Q: The target is a helix-turn-helix domain protein from Aeoliella mucimassa: MNTSTKMLNPPQIAEMLGVGVAKVHGWIESGELTAINVATTSGGRPRWAIEPDEFERFKRSRSSTSTPKPAKRYRQPAGVIEFYK

The starting nanobody, numbered sequentially, is: QVKLEESGGGLVQAGGSLRLSCAASGRTDSIYYMGWFRQTPGKERELVAAINWGTGRTHYADSVKGRFTISRDNAKSTVYLQMNSLKPEDTAVYYCAAFLGNRSSNYWGPGTQVTVSS

Predicted complex (target, then binder):
């Protein structure tokens, strides 16, 4: 049941991990936890959805520590630059 | 710098089928997810189906599970929505979306009308 294809939201993840929702938003903003914006109104507040398998990947990455956590995936100057083009 | 073009919409009777296509062009190597949303006049746009571009993992709205199938062809940079057992309540403009992950800005297609008559 809890492993269905139903997407998770930040409050649900915060509850499952025992952290504040602001922590979850921080992981989304840093790119550590990948989410898509499913907001119903353009220009409004983002409505983050996280696939359950991404959440499981996220949990595995934290518990194993076999891959060092980078401070950032990329070093960027002011503004956003795509490094994979 | 991703451009999306939908096709395959039209008029169909209840119980029928349609297949929507969405071709992506431009910098498609940065796409994380592709998906379909739908919207009726005066109502909110809703997520219908989404597919992880790299892994092929899928997600569906409860209202379409078992009836709709999202799939992808990475070589053609195209996502498909196979819609079976269509109902009048499926009538909407269907929008293709490309998600680059953790960005509030998504790329959207112009939309294609699907009309299901009883």
């Amino acid at each position: 049941m809890n492993t269905s294809t139903k997407m998770l939201n930040p409050p649900q993840i915060a509850e499952m991990l025992g952290v504040g929702v602001a922590k979850v938003h921080g992981w989304i903003e840093s790119g550590e936890l990948t989410a898509i914006n499913v907001a119903t109104t353009s220009g409004g507040r983002p409505r983050w959805a996280i696939e359950p398998d991404e959440f499981e990947r996220f949990k595995r990455s934290r518990s194993s520590t076999s891959t060092p956590k980078p401070a950032k995936r990329y070093r960027q100057p002011a503004g956003v630059i795509e490094f994979y083009k | 710098q991703v451009k999306l073009e939908e096709s395959g919409g039209g008029l169909v009777q209840a119980g029928g089928s349609l297949r929507l296509s969405c071709a992506a062009s431009g910098r498609t190597d940065s796409i994380y997810y592709m998906g379909w949303f739908r919207q009726t006049p005066g109502k909110e746009r809703e997520l219908v189906a989404a597919i992880n571009w790299g892994t092929g993992r899928t997600h569906y709205a409860d209202s379409v599970k078992g009836r709709f199938t999202i799939s992808r062809d990475n070589a053609k940079s195209t996502v498909y929505l196979q819609m079976n057992s269509l109902k009048p309540e499926d009538t909407a403009v269907y929008y293709c979306a490309a998600f680059l992950g953790n960005r509030s800005s998504n790329y959207w297609g112009p939309g294609t009308q699907v009309t299901v008559s009883s």

A: All structures and binding effects here are computed, not measured.

Q: What do Asn102Ile and Ser104Lys do in the binder's CDR3?

A: The design scores below the start. Neither has a reliably placed binding pose, so contacts cannot explain the drop.

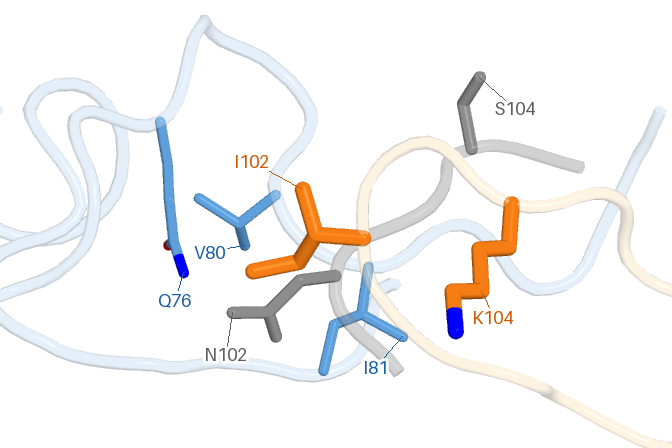
Asn102Ile and Ser104Lys near target Gln76, Val80 and Ile81, with the old binder overlaid on the new pose (old side chains gray, new orange, target blue). Throughout, dashed lines are the polar contacts of just the one model drawn; the description keeps to bonds found in a majority of the models.

Q: And Arg103Lys, in the same loop?

A: It scores level with the start, which remains the working design. Lysine keeps the positive charge and only grazes target Asn37 and Trp48.

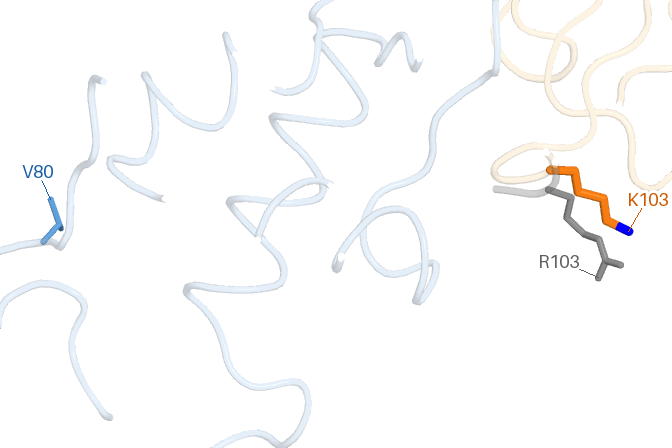
Arg103Lys beside target Val80.

Q: What about Asp29Tyr in CDR1 with Ser104Arg in CDR3?

A: This pair is predicted to bind better and becomes the working design. A defined pose emerges, with Arg104 lying against target Pro46 and hydrogen bonding through its backbone to target Asn37. Tyr29 makes no consistent contact, though neither substitution is tested alone.

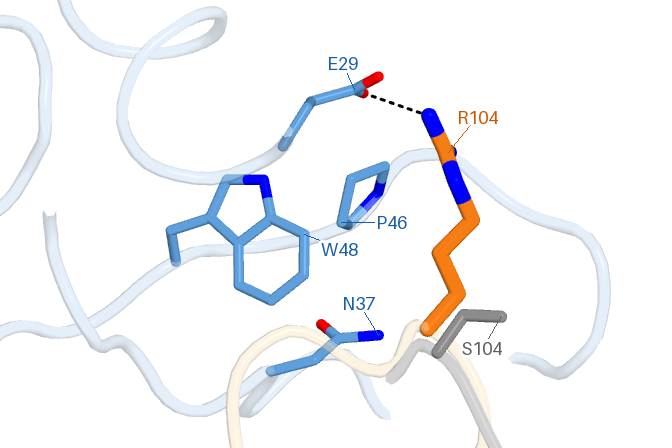
Ser104Arg with target Glu29, Asn37, Pro46 and Trp48.

Q: How do Tyr33Thr in CDR1 and Thr58Ile in CDR2 fare?

A: They are computed to be unfavorable, and the pose becomes uncertain. Tyr33 rests against target Ile36 and Glu51, hydrogen bonding to the latter, while Thr58 only skims target Thr3 to Thr5. Threonine may be too short at 33, but either substitution could be responsible.

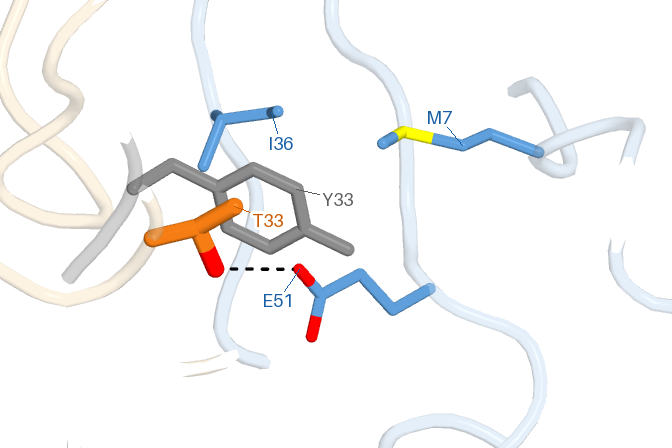
Tyr33Thr with target Met7, Ile36 and Glu51.

Q: What happens with Phe99Leu and Asn102Trp in CDR3?

A: The design scores far below the working design and has no dependable pose. Phe99 covers target Ile36 and Asn37. Asn102 hydrogen bonds to the target backbone at Ile28, Leu33 and Ala35, a network that bulky tryptophan is unlikely to reproduce.

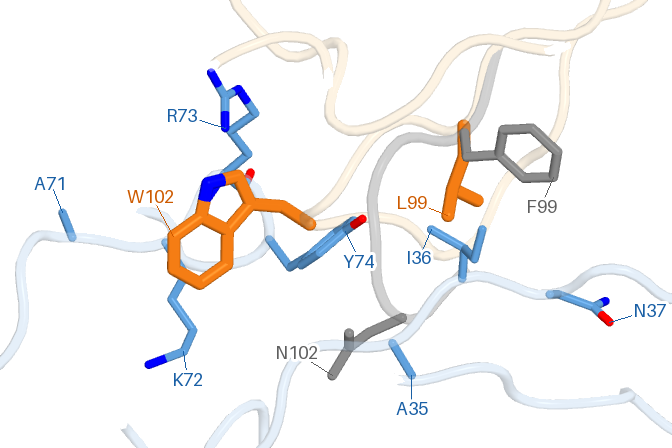
Asn102Trp and Phe99Leu overlaid on the earlier pose, with target Ala35 to Asn37 and Ala71 to Tyr74.

Q: And Phe99Gly with Arg103Asp?

A: Predicted binding is worse, with no settled pose. Glycine removes the ring that meets target Ile36 and Asn37, while aspartate reverses a charge at the interface's edge. Their effects cannot be separated.

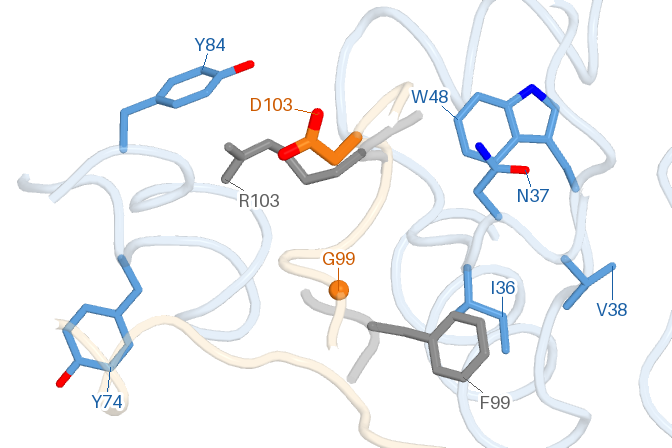
Arg103Asp and Phe99Gly with target Ile36, Asn37, Val38, Trp48, Tyr74 and Tyr84.

Q: What of Thr55Ala in CDR2 with Asn106Pro in CDR3?

A: Together they are computed to be strongly unfavorable, leaving the pose unresolved. Thr55 has no lasting contact, but Asn106 hydrogen bonds to the backbone of target Asn37. Proline cannot donate a hydrogen bond and restricts the loop, making it the likelier cause.

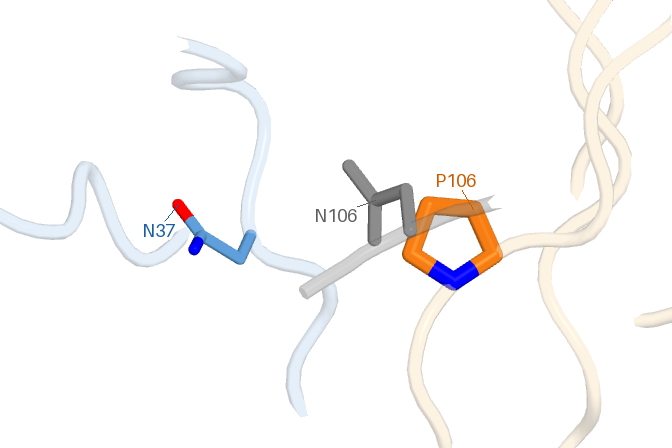
Asn106Pro beside target Asn37.

Q: What does Tyr32Gly do in CDR1?

A: It scores far below the working design, and the pose is no longer well defined. The tyrosine lies against target Thr34 and Ile36. Glycine probably forfeits that surface and loosens the loop.

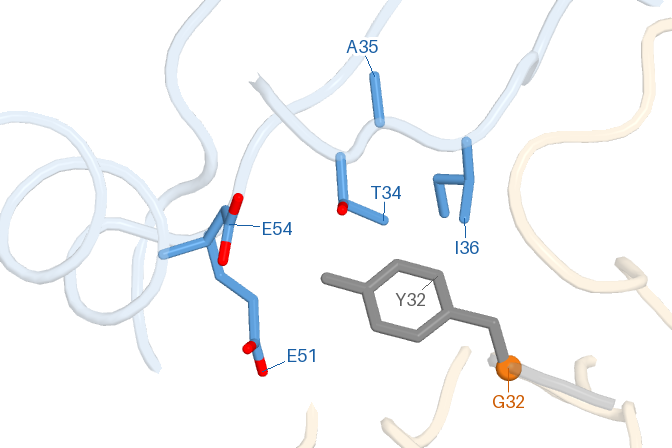
Tyr32Gly overlaid on the earlier pose, with target Thr34, Ala35, Ile36, Glu51 and Glu54.

Q: And Tyr33Met next door?

A: It is predicted to bind far better and is carried forward. Methionine still contacts target Ile36 and Glu51 but gives up tyrosine's hydrogen bond. Binder Tyr32 and His59 now hydrogen bond to Glu51, and binder Asn52 moves against it, while Phe99 loses touch with target Asn37. The slimmer, flexible side chain plausibly lets these neighbors gather around the glutamate.

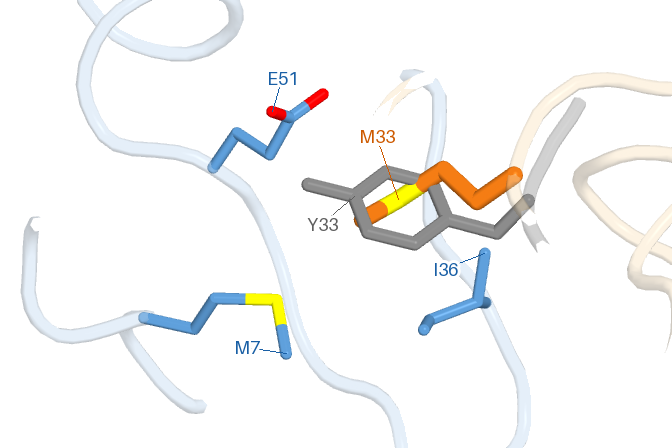
Tyr33Met with target Met7, Ile36 and Glu51.

Q: How about Leu100Pro with Arg103Ala in CDR3?

A: The pair is computed to be neutral and is not kept. Neither residue at 100 engages the target consistently, and alanine at 103 brushes target Asn37 and Trp48 as lightly as arginine does.

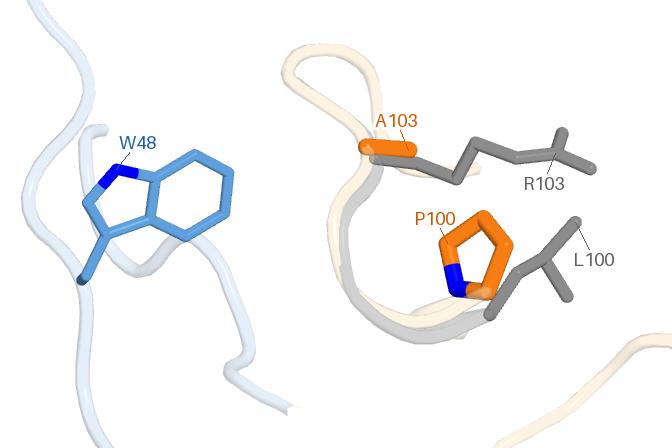
Arg103Ala and Leu100Pro near target Trp48.

Q: And Leu100Pro alone?

A: It scores about even with the working design, which stays. The position remains out of regular contact. Comparison with the preceding pair suggests that Arg103Ala also matters little.

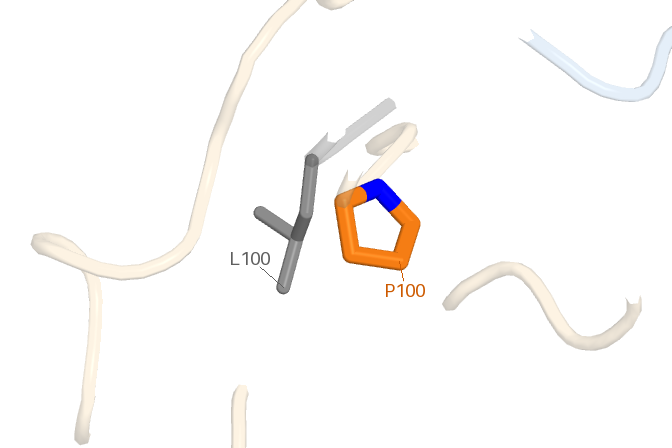
Leu100Pro, with no target residue close enough to draw.

Q: What about Gly101Arg with Arg103Ala?

A: This scores above the working design and replaces it. Gly101 scarcely reaches target Thr34 and Ala35, whereas arginine's long side chain settles against Thr34. Binder Arg104 also gains contact with target Trp48. Since Arg103Ala appears neutral earlier, Arg101 is the likelier contributor, though it is not tested alone.

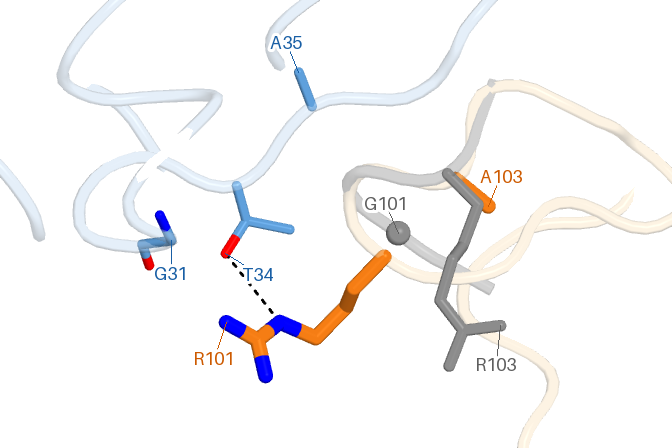
Gly101Arg and Arg103Ala with target Gly31, Thr34 and Ala35.

Q: What follows from Phe99Ile and Asn102Phe?

A: Binding is predicted to be far worse, and the pose shifts. Ile99 still meets target Ile36, but Phe102 abandons asparagine's hydrogen bonds and leans on target Arg57. Binder Arg101 leaves target Thr34 for a salt bridge with Glu54, close to the like charge of that same Arg57. Binder Tyr32 and Arg45 lose target Ile36 and Thr40, respectively.

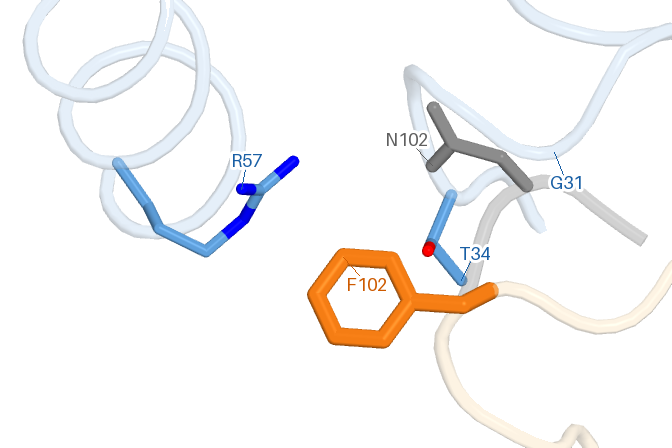
Asn102Phe with target Gly31, Thr34 and Arg57, the old binder overlaid on the new pose.

Q: And His59Trp in CDR2 with Asn102Leu?

A: The pair scores far below the working design, again with a shifted pose. Trp59 keeps histidine's contacts with target Met7 and Glu51 and spreads over Thr5, Lys6 and Pro52, but drops the hydrogen bond to Thr5's backbone. Leu102 holds no stable contact, and binder Arg101 and Arg104 slip off target Thr34 and Pro46. Leucine matches asparagine's size roughly but lacks its amide, which may explain the loss.

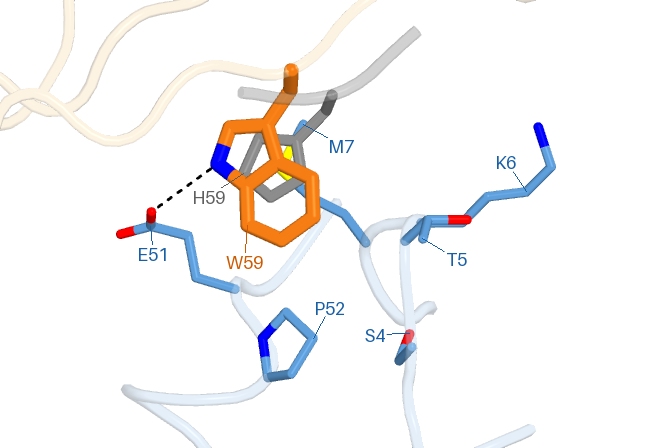
His59Trp with target Ser4, Thr5, Lys6, Met7, Glu51 and Pro52.

Q: How do Arg101His and Ala103Met compare?

A: They are computed to be strongly unfavorable. His101 still meets target Thr34, and Met103, like alanine, only grazes target Asn37 and Trp48. The contacts do not explain the decline.

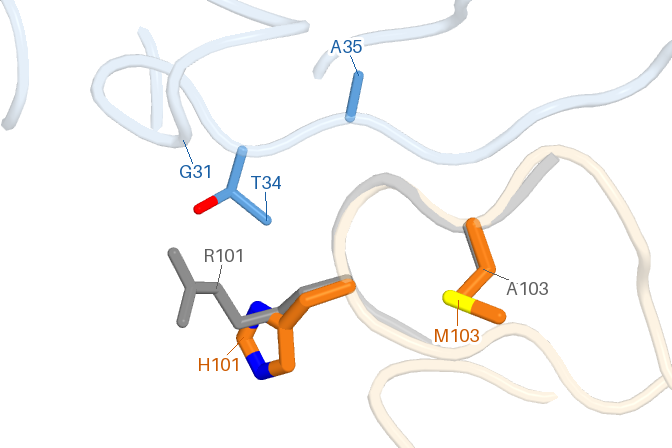
Arg101His and Ala103Met with target Gly31, Thr34 and Ala35.

Q: What about Thr58His with Asn106Val?

A: This design is predicted to bind far worse. His58 turns a glancing contact into packing against target Thr3 and a main-chain hydrogen bond with Thr5. However, nonpolar Val106 loses the bond to target Asn37's backbone. Binder Arg101 also leaves target Thr34, and binder Asn102 loses its bonds to target Ile28 and Leu33, suggesting that Asn106 helps position CDR3.

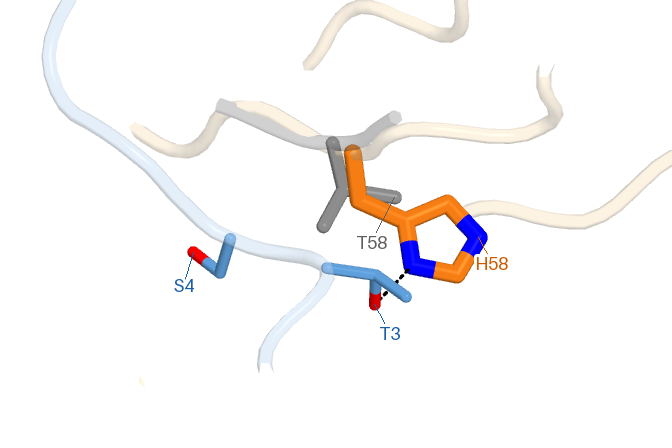
Thr58His beside target Thr3 and Ser4.

Q: Which design is best overall?

A: The one carrying Asp29Tyr, Tyr33Met, Gly101Arg, Arg103Ala and Ser104Arg, which scores far above the start and has a confidently predicted interface: QVKLEESGGGLVQAGGSLRLSCAASGRTYSIYMMGWFRQTPGKERELVAAINWGTGRTHYADSVKGRFTISRDNAKSTVYLQMNSLKPEDTAVYYCAAFLRNARSNYWGPGTQVTVSS

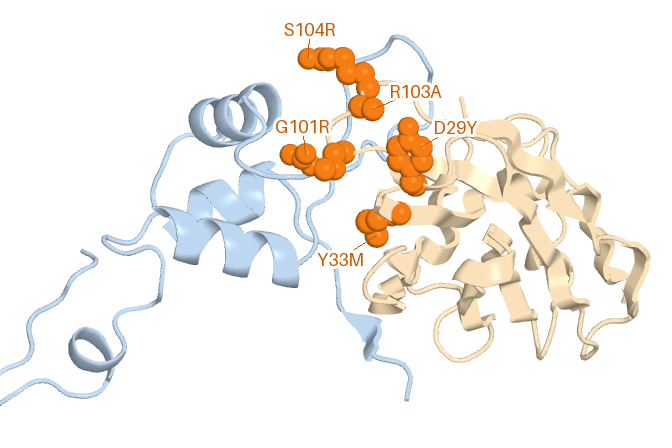
The final complex, target pale blue and binder pale orange, with side chains that differ from the start as orange spheres.

Q: What does this target want from a binder?

A: The predictions favor small polar side chains that reach its exposed backbone: binder Asn102 for target Ile28, Leu33 and Ala35, and binder Asn106 for target Asn37. Every design replacing either scores lower, although each carries another substitution too.

Around target Ile36, they favor aromatics at binder 32 and 99 and flexible methionine at 33, with binder Tyr32, Asn52 and His59 hydrogen bonding to target Glu51. Long arginines suit binder 101, against target Thr34, and 104, against target Pro46 and Trp48. Binder Arg57 adds a salt bridge to target Asp53, and framework Phe37, Arg45 and Tyr60 meet target Val38, Thr40 and Ser4, though none of these is varied.

Binder 100 tolerates proline, and 103 tolerates lysine or alanine. The predictions argue against glycine at 32, hydrophobic replacements at 102 or 106, and trading backbone hydrogen bonds for extra contact elsewhere.